# Antibody Fv design against a TubC N-terminal docking domain-containing protein

The target is a TubC N-terminal docking domain-containing protein from Aquabacterium sp.

Target sequence (residues carry no prefix): MDDFFALPAFKPQDALVNLRRQLRELKLTERAGGELVRFELAGDTVVELKAEADAIAARIARRPARTPEWDSRRIASSADLRAFADDAKKRVSRWAEDRD

Starting Fv (heavy chain H: and light chain L:, each numbered sequentially): VH: QVQLVQSGGEVKKPGASVKVSCKASGYTFTSYYISWVRQAPGQGLEWMGWIIFSFGITNYEQKFQGRVTMTTDTSTGTAYMELRSLTSDDTAVYYCARLDFFASSSGYIEAFDVWGQGTTVTVSS VL: DIQLTQSPDSLAVSLGERATINCKSSQSLYLEVDKKSDLAWYQQKPGQPPKLLIYWASKRASGVPDRFSGSGSGTDFTLTISSLQAEDVAVYYCQQNFLVPYTFGGGTKVDIK

This is the structural model for those sequences.
Amino acid sequence: MDDFFALPAFKPQDALVNLRRQLRELKLTERAGGELVRFELAGDTVVELKAEADAIAARIARRPARTPEWDSRRIASSADLRAFADDAKKRVSRWAEDRD
Amino acid sequence: QVQLVQSGGEVKKPGASVKVSCKASGYTFTSYYISWVRQAPGQGLEWMGWIIFSFGITNYEQKFQGRVTMTTDTSTGTAYMELRSLTSDDTAVYYCARLDFFASSSGYIEAFDVWGQGTTVTVSS
Amino acid sequence: DIQLTQSPDSLAVSLGERATINCKSSQSLYLEVDKKSDLAWYQQKPGQPPKLLIYWASKRASGVPDRFSGSGSGTDFTLTISSLQAEDVAVYYCQQNFLVPYTFGGGTKVDIK
Repeated sequence: MDDFFALPAFKPQDALVNLRRQLRELKLTERAGGELVRFELAGDTVVELKAEADAIAARIARRPARTPEWDSRRIASSADLRAFADDAKKRVSRWAEDRD
Repeated sequence: QVQLVQSGGEVKKPGASVKVSCKASGYTFTSYYISWVRQAPGQGLEWMGWIIFSFGITNYEQKFQGRVTMTTDTSTGTAYMELRSLTSDDTAVYYCARLDFFASSSGYIEAFDVWGQGTTVTVSS
Repeated sequence: DIQLTQSPDSLAVSLGERATINCKSSQSLYLEVDKKSDLAWYQQKPGQPPKLLIYWASKRASGVPDRFSGSGSGTDFTLTISSLQAEDVAVYYCQQNFLVPYTFGGGTKVDIK
């Protein structure tokens, strides 16, 4: 009964662990950056994440560059988490094709 | 109190398929990873793949790619693993296991902290 | 893929004596953000699923007796049973969740001498 209707409350720290795992599987290199978690593609930072009290503050590069243009996202739900992970997968795939 | 309860053992002929279920109870979480791990008689443990329970996103070990399908039913809290084109080499105990991401006073656990009881699949001619 | 090599394959230890099991990874399991190595140890008794003993290379899981300890970092890891008990007869596996495919060591069978 309880399992049927219960979605867990969004916990940014738990969600961050999940998202970090998914980004590593995209072959992005995880780096520590103070309170930020950074992910690099071929030496360029393409994702930055920070867990806050009620959300993950995220940004993702429009394309890899030393100083990229960023798209900012607020991840405050499991749906937001999935949407961000799907977006990252699509961008990384496109960036790989553009380099060929 | 957290449990993973698997479906019962099965006997199959070569070429058949098997679908094993793994029902989670005692708690709900939409982002958990469920891994499937098998163990042939007298052998070690072999990771087959994972599924993110609520999203249905999968990652399969290469040797099973094309033969395995992992799915979830969020309304029942159940994960499934289907293995097709069985051979005698697929005779094993099949486990589901949860990768725990919940933080604790000691930090989060990056390990399989809850295992199903196992499902014996025997493939014989 | 990350290979985990356990040694020895089997060992026999007298009750109350120390058992030492080694696990070597083909590449570093160290996570910079966590400042910990992503290596776990499991105990498996006949007819049972594996049971988590150690995670993060050295953290004891809930309910695991103090005689079990893990050490090491990067590529070289050790599980130690400081005073072997009868109930510790089992096969022990190391395992990494650092990167797919997730892999297990080949196992170490521990028996009473």

Every structure and every effect on binding described here is a computational prediction, not a measurement.

## Step 1: H:F101L, H:Y108V and L:V100P

This variant's affinity is estimated to be lower than that of the starting design. Before the edits, H:Phe101 and H:Tyr108 rest against the target's Val17, H:Tyr108 hydrogen-bonds to Arg20, and L:Val100 lies against Glu25. The variant cannot be placed reliably, so its contacts are unknown. Removing both aromatic rings from Val17 may hurt, but so may the proline. The starting design stays.

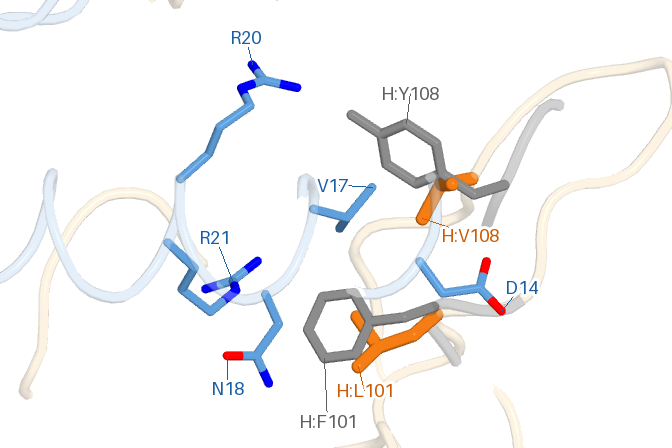
H:F101L and H:Y108V near target Val17, Asn18 and Arg20, with old side chains gray, new ones orange and target residues blue. Here and below, any dashes link polar atoms that lie close in one sampled model; the discussion ignores those that don't recur across predictions.

## Step 2: L:V100S

The binder is changed by L:V100S, and predicted binding improves. In CDR-L3, valine offers the target's Glu25 only a nonpolar surface. Serine hydrogen-bonds to it through both side chain and backbone, and neighboring L:Leu99 also settles against Glu25. A small hydrogen-bond donor probably suits this carboxylate better than a branched hydrocarbon does. The edit is carried forward.

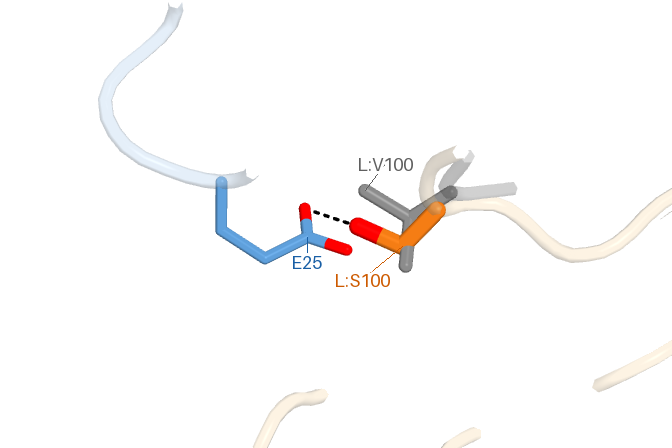
L:V100S beside target Glu25.

## Step 3: H:L99E

Against the best design so far, the H:L99E variant ties on predicted affinity. H:Leu99 in CDR-H3 only grazes the target's Arg21, whereas glutamate forms a salt bridge with it. However, the backbone hydrogen bond from L:Asn97 to the same arginine disappears. The new bridge may simply trade one interaction for another, and the edit is not kept.

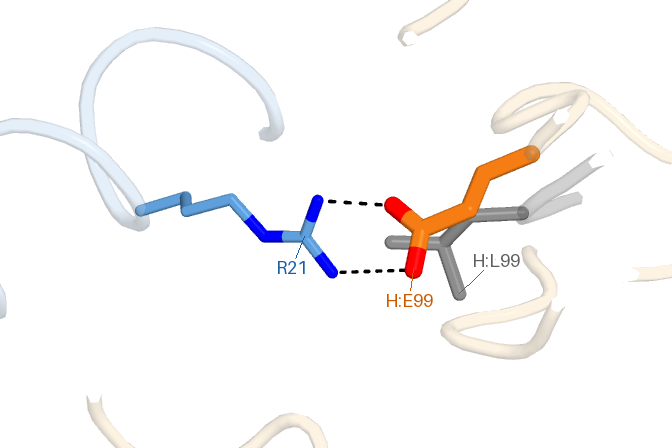
H:L99E beside target Arg21.

## Step 4: H:T30R, L:L31V and L:E32Y

Together, these edits are predicted to be strongly detrimental to binding. In the best design so far, H:Thr30 in CDR-H1 touches the target's Pro8. In CDR-L1, L:Leu31 lies along Arg24, while L:Glu32 contacts Arg31 and hydrogen-bonds to the backbone of Ala32. No dependable arrangement emerges for the variant. Removing an acid beside Arg31 is one plausible cost among several, and all the edits are dropped.

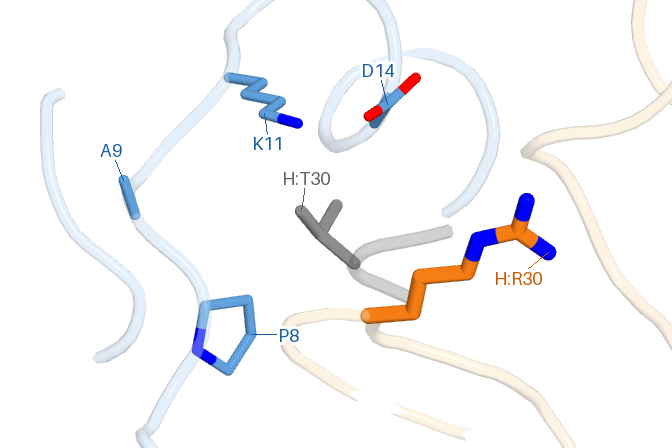
H:T30R with target Pro8, Ala9, Lys11 and Asp14.

## Step 5: H:Y108Q and L:D34Q

With H:Y108Q and L:D34Q, the modelled complex seems far more loosely bound. Both original residues hold the target's Arg20, H:Tyr108 by a hydrogen bond and L:Asp34 by a salt bridge. The new contacts are uncertain, but glutamine supplies neither a negative charge for Arg20 nor a ring to cover Val17, which may explain the loss. Neither edit is kept.

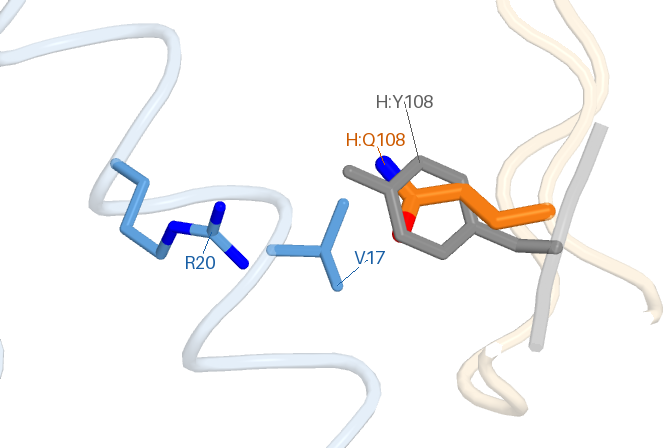
H:Y108Q with target Val17 and Arg20.

## Step 6: H:I52Y and H:A103L

For binding to the target, this pair is computed to be very harmful. H:Ile52 in CDR-H2 sits just within reach of Asn18 and Gln22. H:Ala103 in CDR-H3 fits against Gln13 and bonds to Asp14 through its backbone. Both replacements add bulk next to the target helix, so crowding is possible, though the variant's placement is too uncertain to show it. The pair is discarded.

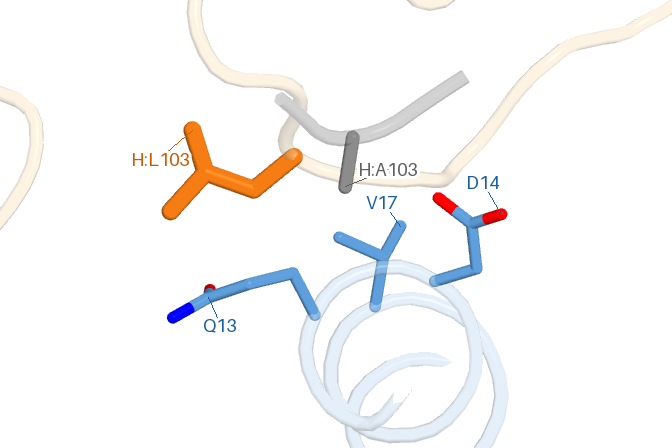
H:A103L, laid onto the earlier design's pose, with target Gln13, Asp14 and Val17.

## Step 7: H:Y108W and L:E32W

The double tryptophan variant's affinity is estimated to be far below that of the best design so far. Tryptophan keeps H:108 aromatic but lacks the tyrosine hydroxyl, the likely partner of the target's Arg20. At L:32 it puts a large neutral ring where an acid meets Arg31 and Ala32. With no trustworthy model of the complex, either edit could be responsible, and both are dropped.

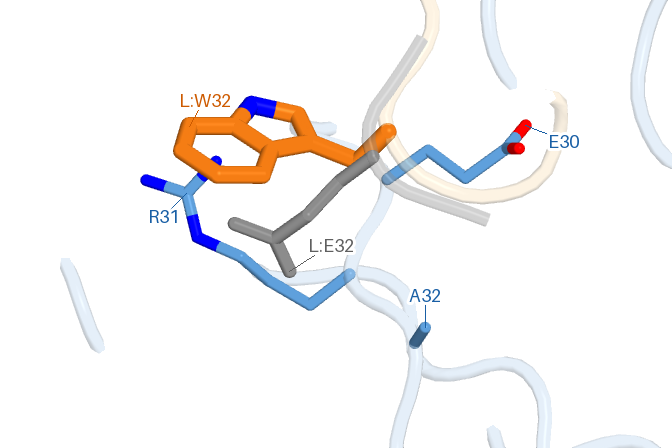
L:E32W with target Glu30, Arg31 and Ala32.

## Step 8: H:F55S and H:A103R

The binder takes H:F55S and H:A103R, with no net effect on predicted binding. In CDR-H2, H:Ser55 keeps the backbone hydrogen bond to the target's Arg82 but gives up the ring's contact with Ser78. H:Arg103 still touches Gln13, and meets Asp14 with packing and a salt bridge in place of alanine's backbone bond. Gains and losses may cancel, or each may matter little. The edits are not kept.

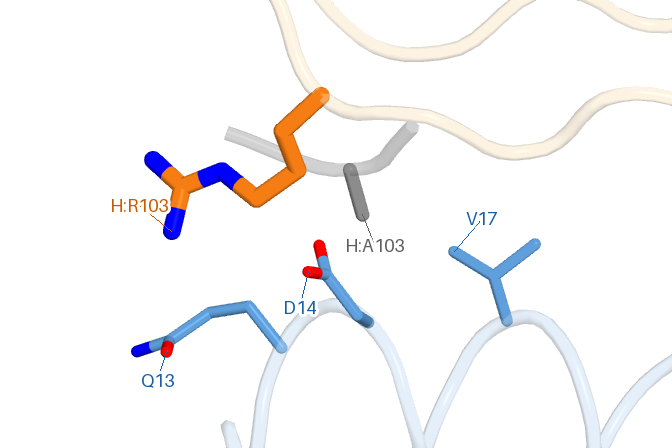
H:A103R with target Gln13, Asp14 and Val17.

## Step 9: H:I52N and L:E32Y

Against the best design so far, this variant loses heavily on predicted affinity. Its binding geometry is unresolved. H:Ile52 has only marginal contact with the target's Asn18 and Gln22, while L:Glu32 engages Arg31 and the Ala32 backbone. An aromatic residue at L:32 also features in the losses of steps 4 and 7, which casts suspicion on it, although it never appears alone. Both edits are discarded.

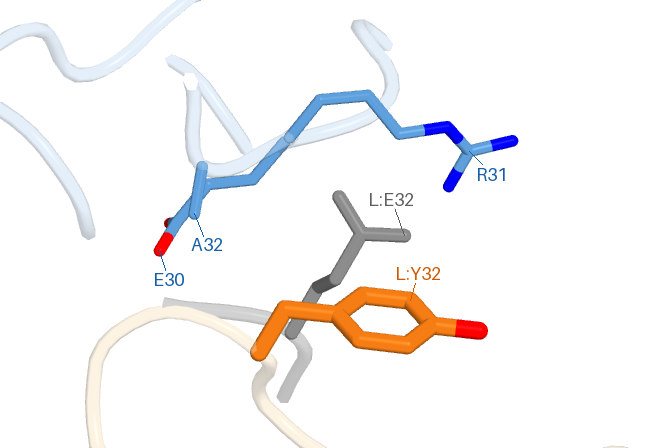
L:E32Y with target Glu30, Arg31 and Ala32.

## Step 10: H:F55N, H:F102L and H:E110K

This combination is expected to be severely detrimental to binding. Beforehand, H:Phe55 contacts the target's Ser78 and Arg82, H:Phe102 brushes Lys11 and Asp14, and H:Glu110 in CDR-H3 forms a salt bridge with Arg21. Lysine would turn that attraction into repulsion. This is a plausible cause, but the variant has no reliable structure and the edits cannot be separated. None is kept.

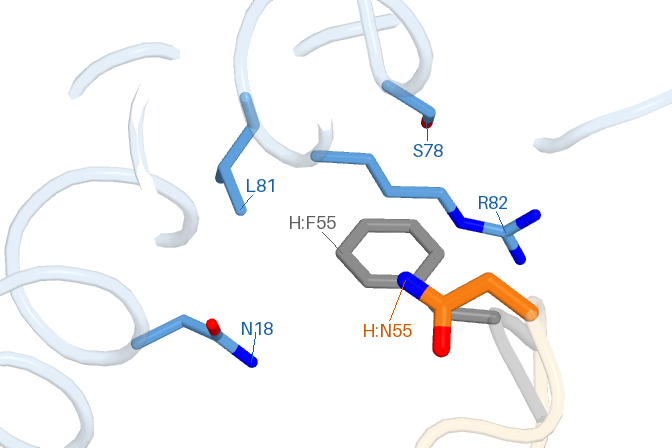
H:F55N, laid onto the earlier design's pose, with target Asn18, Ser78, Leu81 and Arg82.

## Step 11: H:W50D, L:F98L and L:Y102N

With these edits, the modelled complex seems more tightly bound. In CDR-L3, L:Phe98 hardly reaches the target's Arg24, whereas leucine lies against it and adds a backbone hydrogen bond. L:Leu99 now contacts Arg24 too. In CDR-H2, H:Trp50 has no steady partner, and aspartate brings a complementary charge to the fringe of Arg21.

There are costs. L:Asn102 only skims Arg21, where tyrosine hydrogen-bonds to Arg21 and Glu25, and H:Tyr33 loses its bond to Asn18. The closer fit around Arg24 may outweigh these losses, though no single edit can be credited. All three are carried forward.

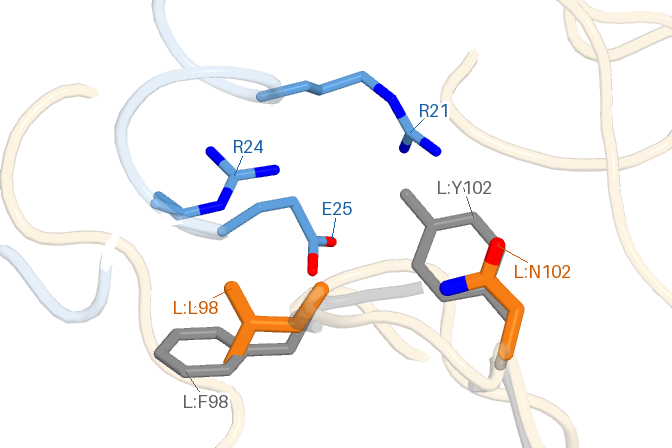
L:F98L and L:Y102N with target Arg21, Arg24 and Glu25.

## Step 12: H:F55Y and H:F101T

For binding to the target, this pair is predicted to be beneficial. H:Tyr55 repeats phenylalanine's contacts with Ser78 and Leu81 and its backbone bond to Arg82. The smaller H:Thr101 stays against Val17 but no longer leans on Asn18. These local contacts do not explain the gain, although a salt bridge that appears elsewhere, between L:Glu32 and Arg31, may contribute. Both edits are kept.

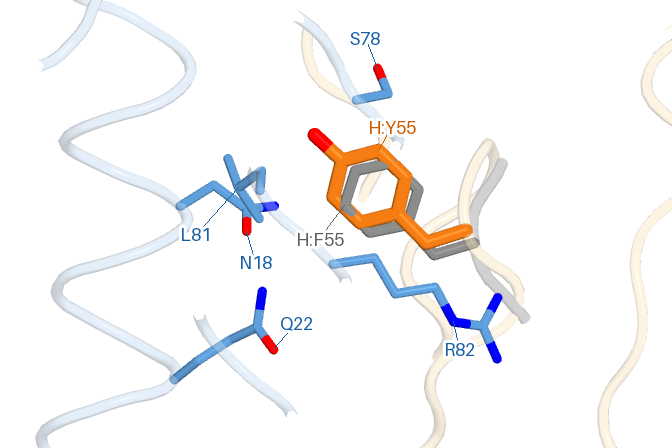
H:F55Y with target Ser78, Leu81 and Arg82.

## Step 13: L:L31V and L:D34E

This CDR-L1 variant's affinity is estimated to be lower than that of the best design so far. L:Leu31 rests against the target's Arg24, while the shorter valine makes only glancing contact with Arg20, Arg24 and Glu30. L:Glu34 preserves the salt bridge to Arg20, and elsewhere H:Phe29 leaves Pro8. Lost packing seems the likelier cost, though the longer acid may also fit less well. The edits are dropped.

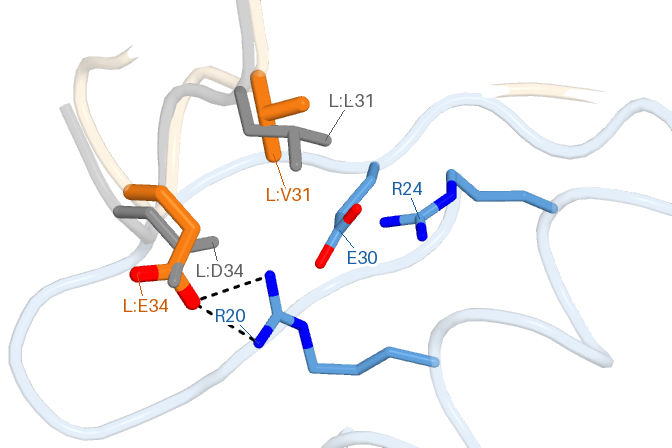
L:L31V and L:D34E with target Arg20, Arg24 and Glu30.

## Step 14: L:V33A and L:L98F

The binder is changed by L:V33A and L:L98F, and predicted binding is greatly impaired. L:Val33 nestles among the target's Arg20, Glu30, Ala32 and Val37. Alanine loses Val37 and scarcely reaches the others. The restored L:Phe98 keeps the backbone bond to Arg24 but not leucine's packing. Both edits thus loosen the fit, apparently by more than a new hydrogen bond from L:Asn102 to Arg21 can repay. Neither is kept.

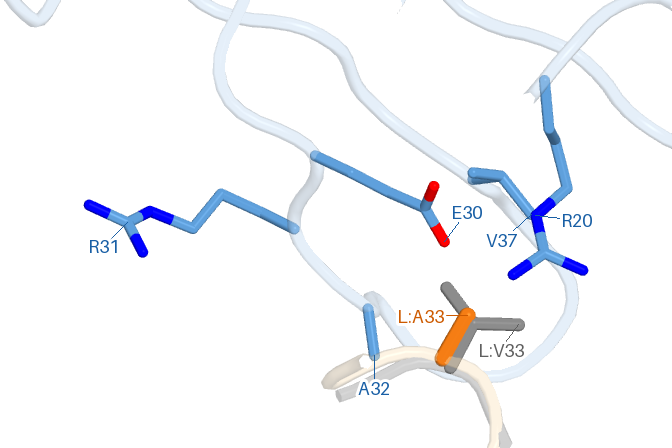
L:V33A with target Arg20, Glu30, Ala32 and Val37.

## Step 15: H:Y108I

Against the best design so far, H:Y108I loses by a wide margin on predicted affinity. Isoleucine still covers the target's Val17 but cannot hydrogen-bond to Arg20. Other contacts slip too: H:Phe29 from Pro8, H:Thr101 from Val17 and H:Ala103 from Gln13. This lone edit suggests that hydrophobic contact is not enough here. A need for both ring and hydroxyl would also fit the losses involving valine, glutamine and tryptophan. Tyrosine stays.

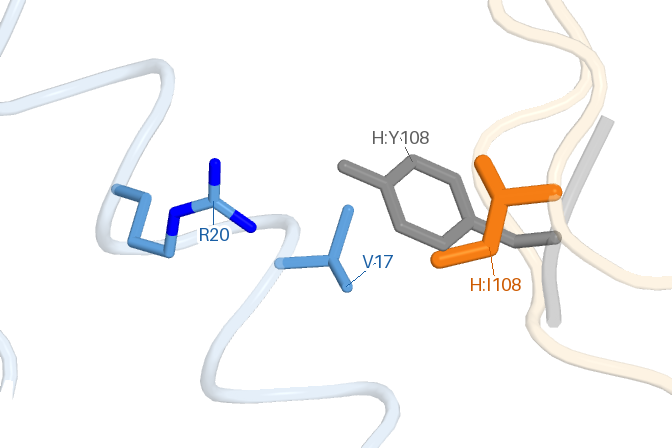
H:Y108I with target Val17 and Arg20.

## Step 16: H:F102R and H:A103S

These CDR-H3 edits are predicted to be about neutral for binding. H:Phe102 lies against the target's Lys11 and Asp14, whereas arginine merely brushes Asp14 and forms no salt bridge. H:Ser103 retains alanine's contact with Gln13 and its backbone bond to Asp14. H:Thr101 gains a hydrogen bond to Asn18, which may offset the lost packing. The edits are not carried forward.

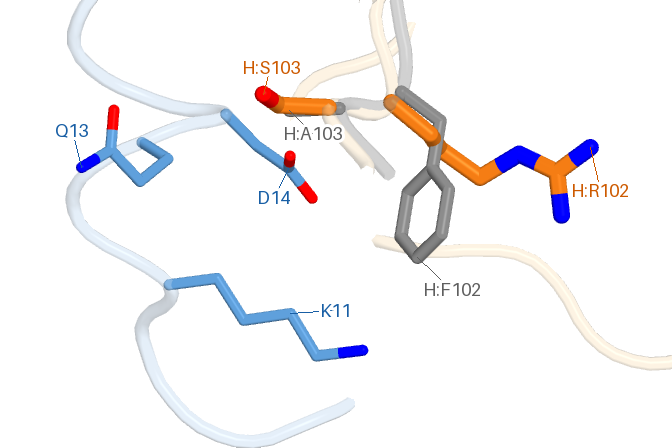
H:A103S and H:F102R with target Lys11, Gln13 and Asp14.

## Step 17: H:S54Q and H:Y55E

With H:S54Q and H:Y55E, the modelled complex seems more tightly bound. H:Ser54 only grazes the target's Leu7, but the longer glutamine reaches Pro8 and hydrogen-bonds to Ser78. H:Glu55 keeps tyrosine's packing against Ser78 and Leu81 and the backbone bond to Arg82, and adds its own hydrogen bond to Ser78. In CDR-H1, H:Tyr33 now rests on Asn18 and bonds to its backbone and to Gln22. Long polar side chains appear to suit the Ser78 hydroxyl while still providing packing. The pair is kept.

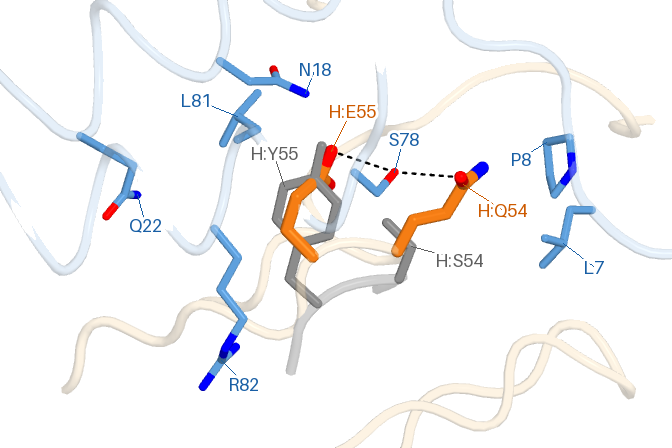
H:Y55E and H:S54Q with target Leu7, Pro8, Ser78, Leu81 and Arg82.

## Step 18: H:D50Y and L:S100L

For binding to the target, this pair is computed to be very harmful. Leucine removes the hydroxyl with which L:Ser100 bonds to Glu25, and tyrosine replaces the small acid near Arg21 with a bulky ring. The variant's contacts cannot be established. The result agrees with the preference for serine in step 2, but H:D50Y may share the blame. Both edits are dropped.

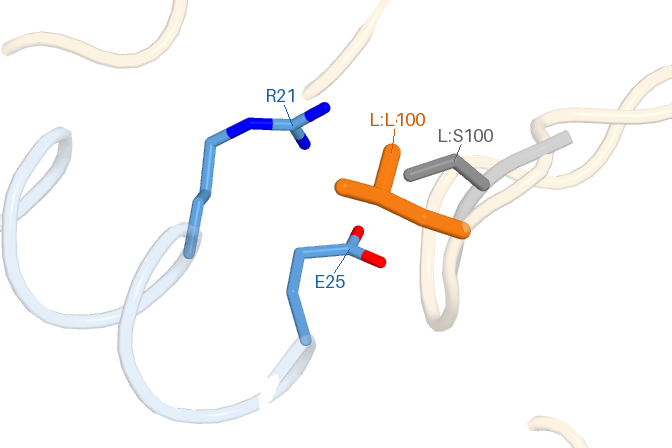
L:S100L, laid onto the earlier design's pose, with target Arg21 and Glu25.

## The resulting design

The best design overall comes from step 17 and is predicted to bind far better than the starting Fv, with a confidently modelled interface. It carries H:W50D, H:S54Q, H:F55E, H:F101T, L:F98L, L:V100S and L:Y102N.

Final sequence: VH: QVQLVQSGGEVKKPGASVKVSCKASGYTFTSYYISWVRQAPGQGLEWMGDIIFQEGITNYEQKFQGRVTMTTDTSTGTAYMELRSLTSDDTAVYYCARLDTFASSSGYIEAFDVWGQGTTVTVSS VL: DIQLTQSPDSLAVSLGERATINCKSSQSLYLEVDKKSDLAWYQQKPGQPPKLLIYWASKRASGVPDRFSGSGSGTDFTLTISSLQAEDVAVYYCQQNLLSPNTFGGGTKVDIK

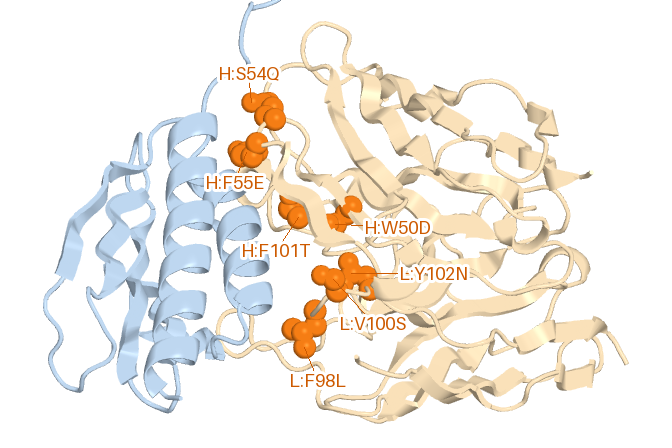
The whole final complex, with the target pale blue, the binder pale orange and side chains that differ from the start as orange spheres.

## What this target wants from a binder

The predictions favor a binder that meets the target's helical Arg20, Arg21 and Arg24 with both acids and close packing. L:Asp34 and H:Glu110 supply the salt bridges, and leucines at L:31, L:98 and L:99 surround Arg24. Single edits give the clearest support to tyrosine at H:108, spanning Val17 and Arg20, and serine at L:100, facing Glu25.

Combined edits point less directly to valine at L:33 to fill the space by Val37, glutamate at L:32 beside Arg31, and long polar side chains at H:54 and H:55 around Ser78. H:102 and H:103 tolerate some change without predicted benefit.

The predictions argue against replacing H:Tyr108. They also disfavor variants that put an aromatic ring at L:32, shorten L:Leu31 or L:Val33, or remove the negative charge at L:34 or H:110. An extra salt bridge is not automatically a gain, especially when it displaces an existing hydrogen bond.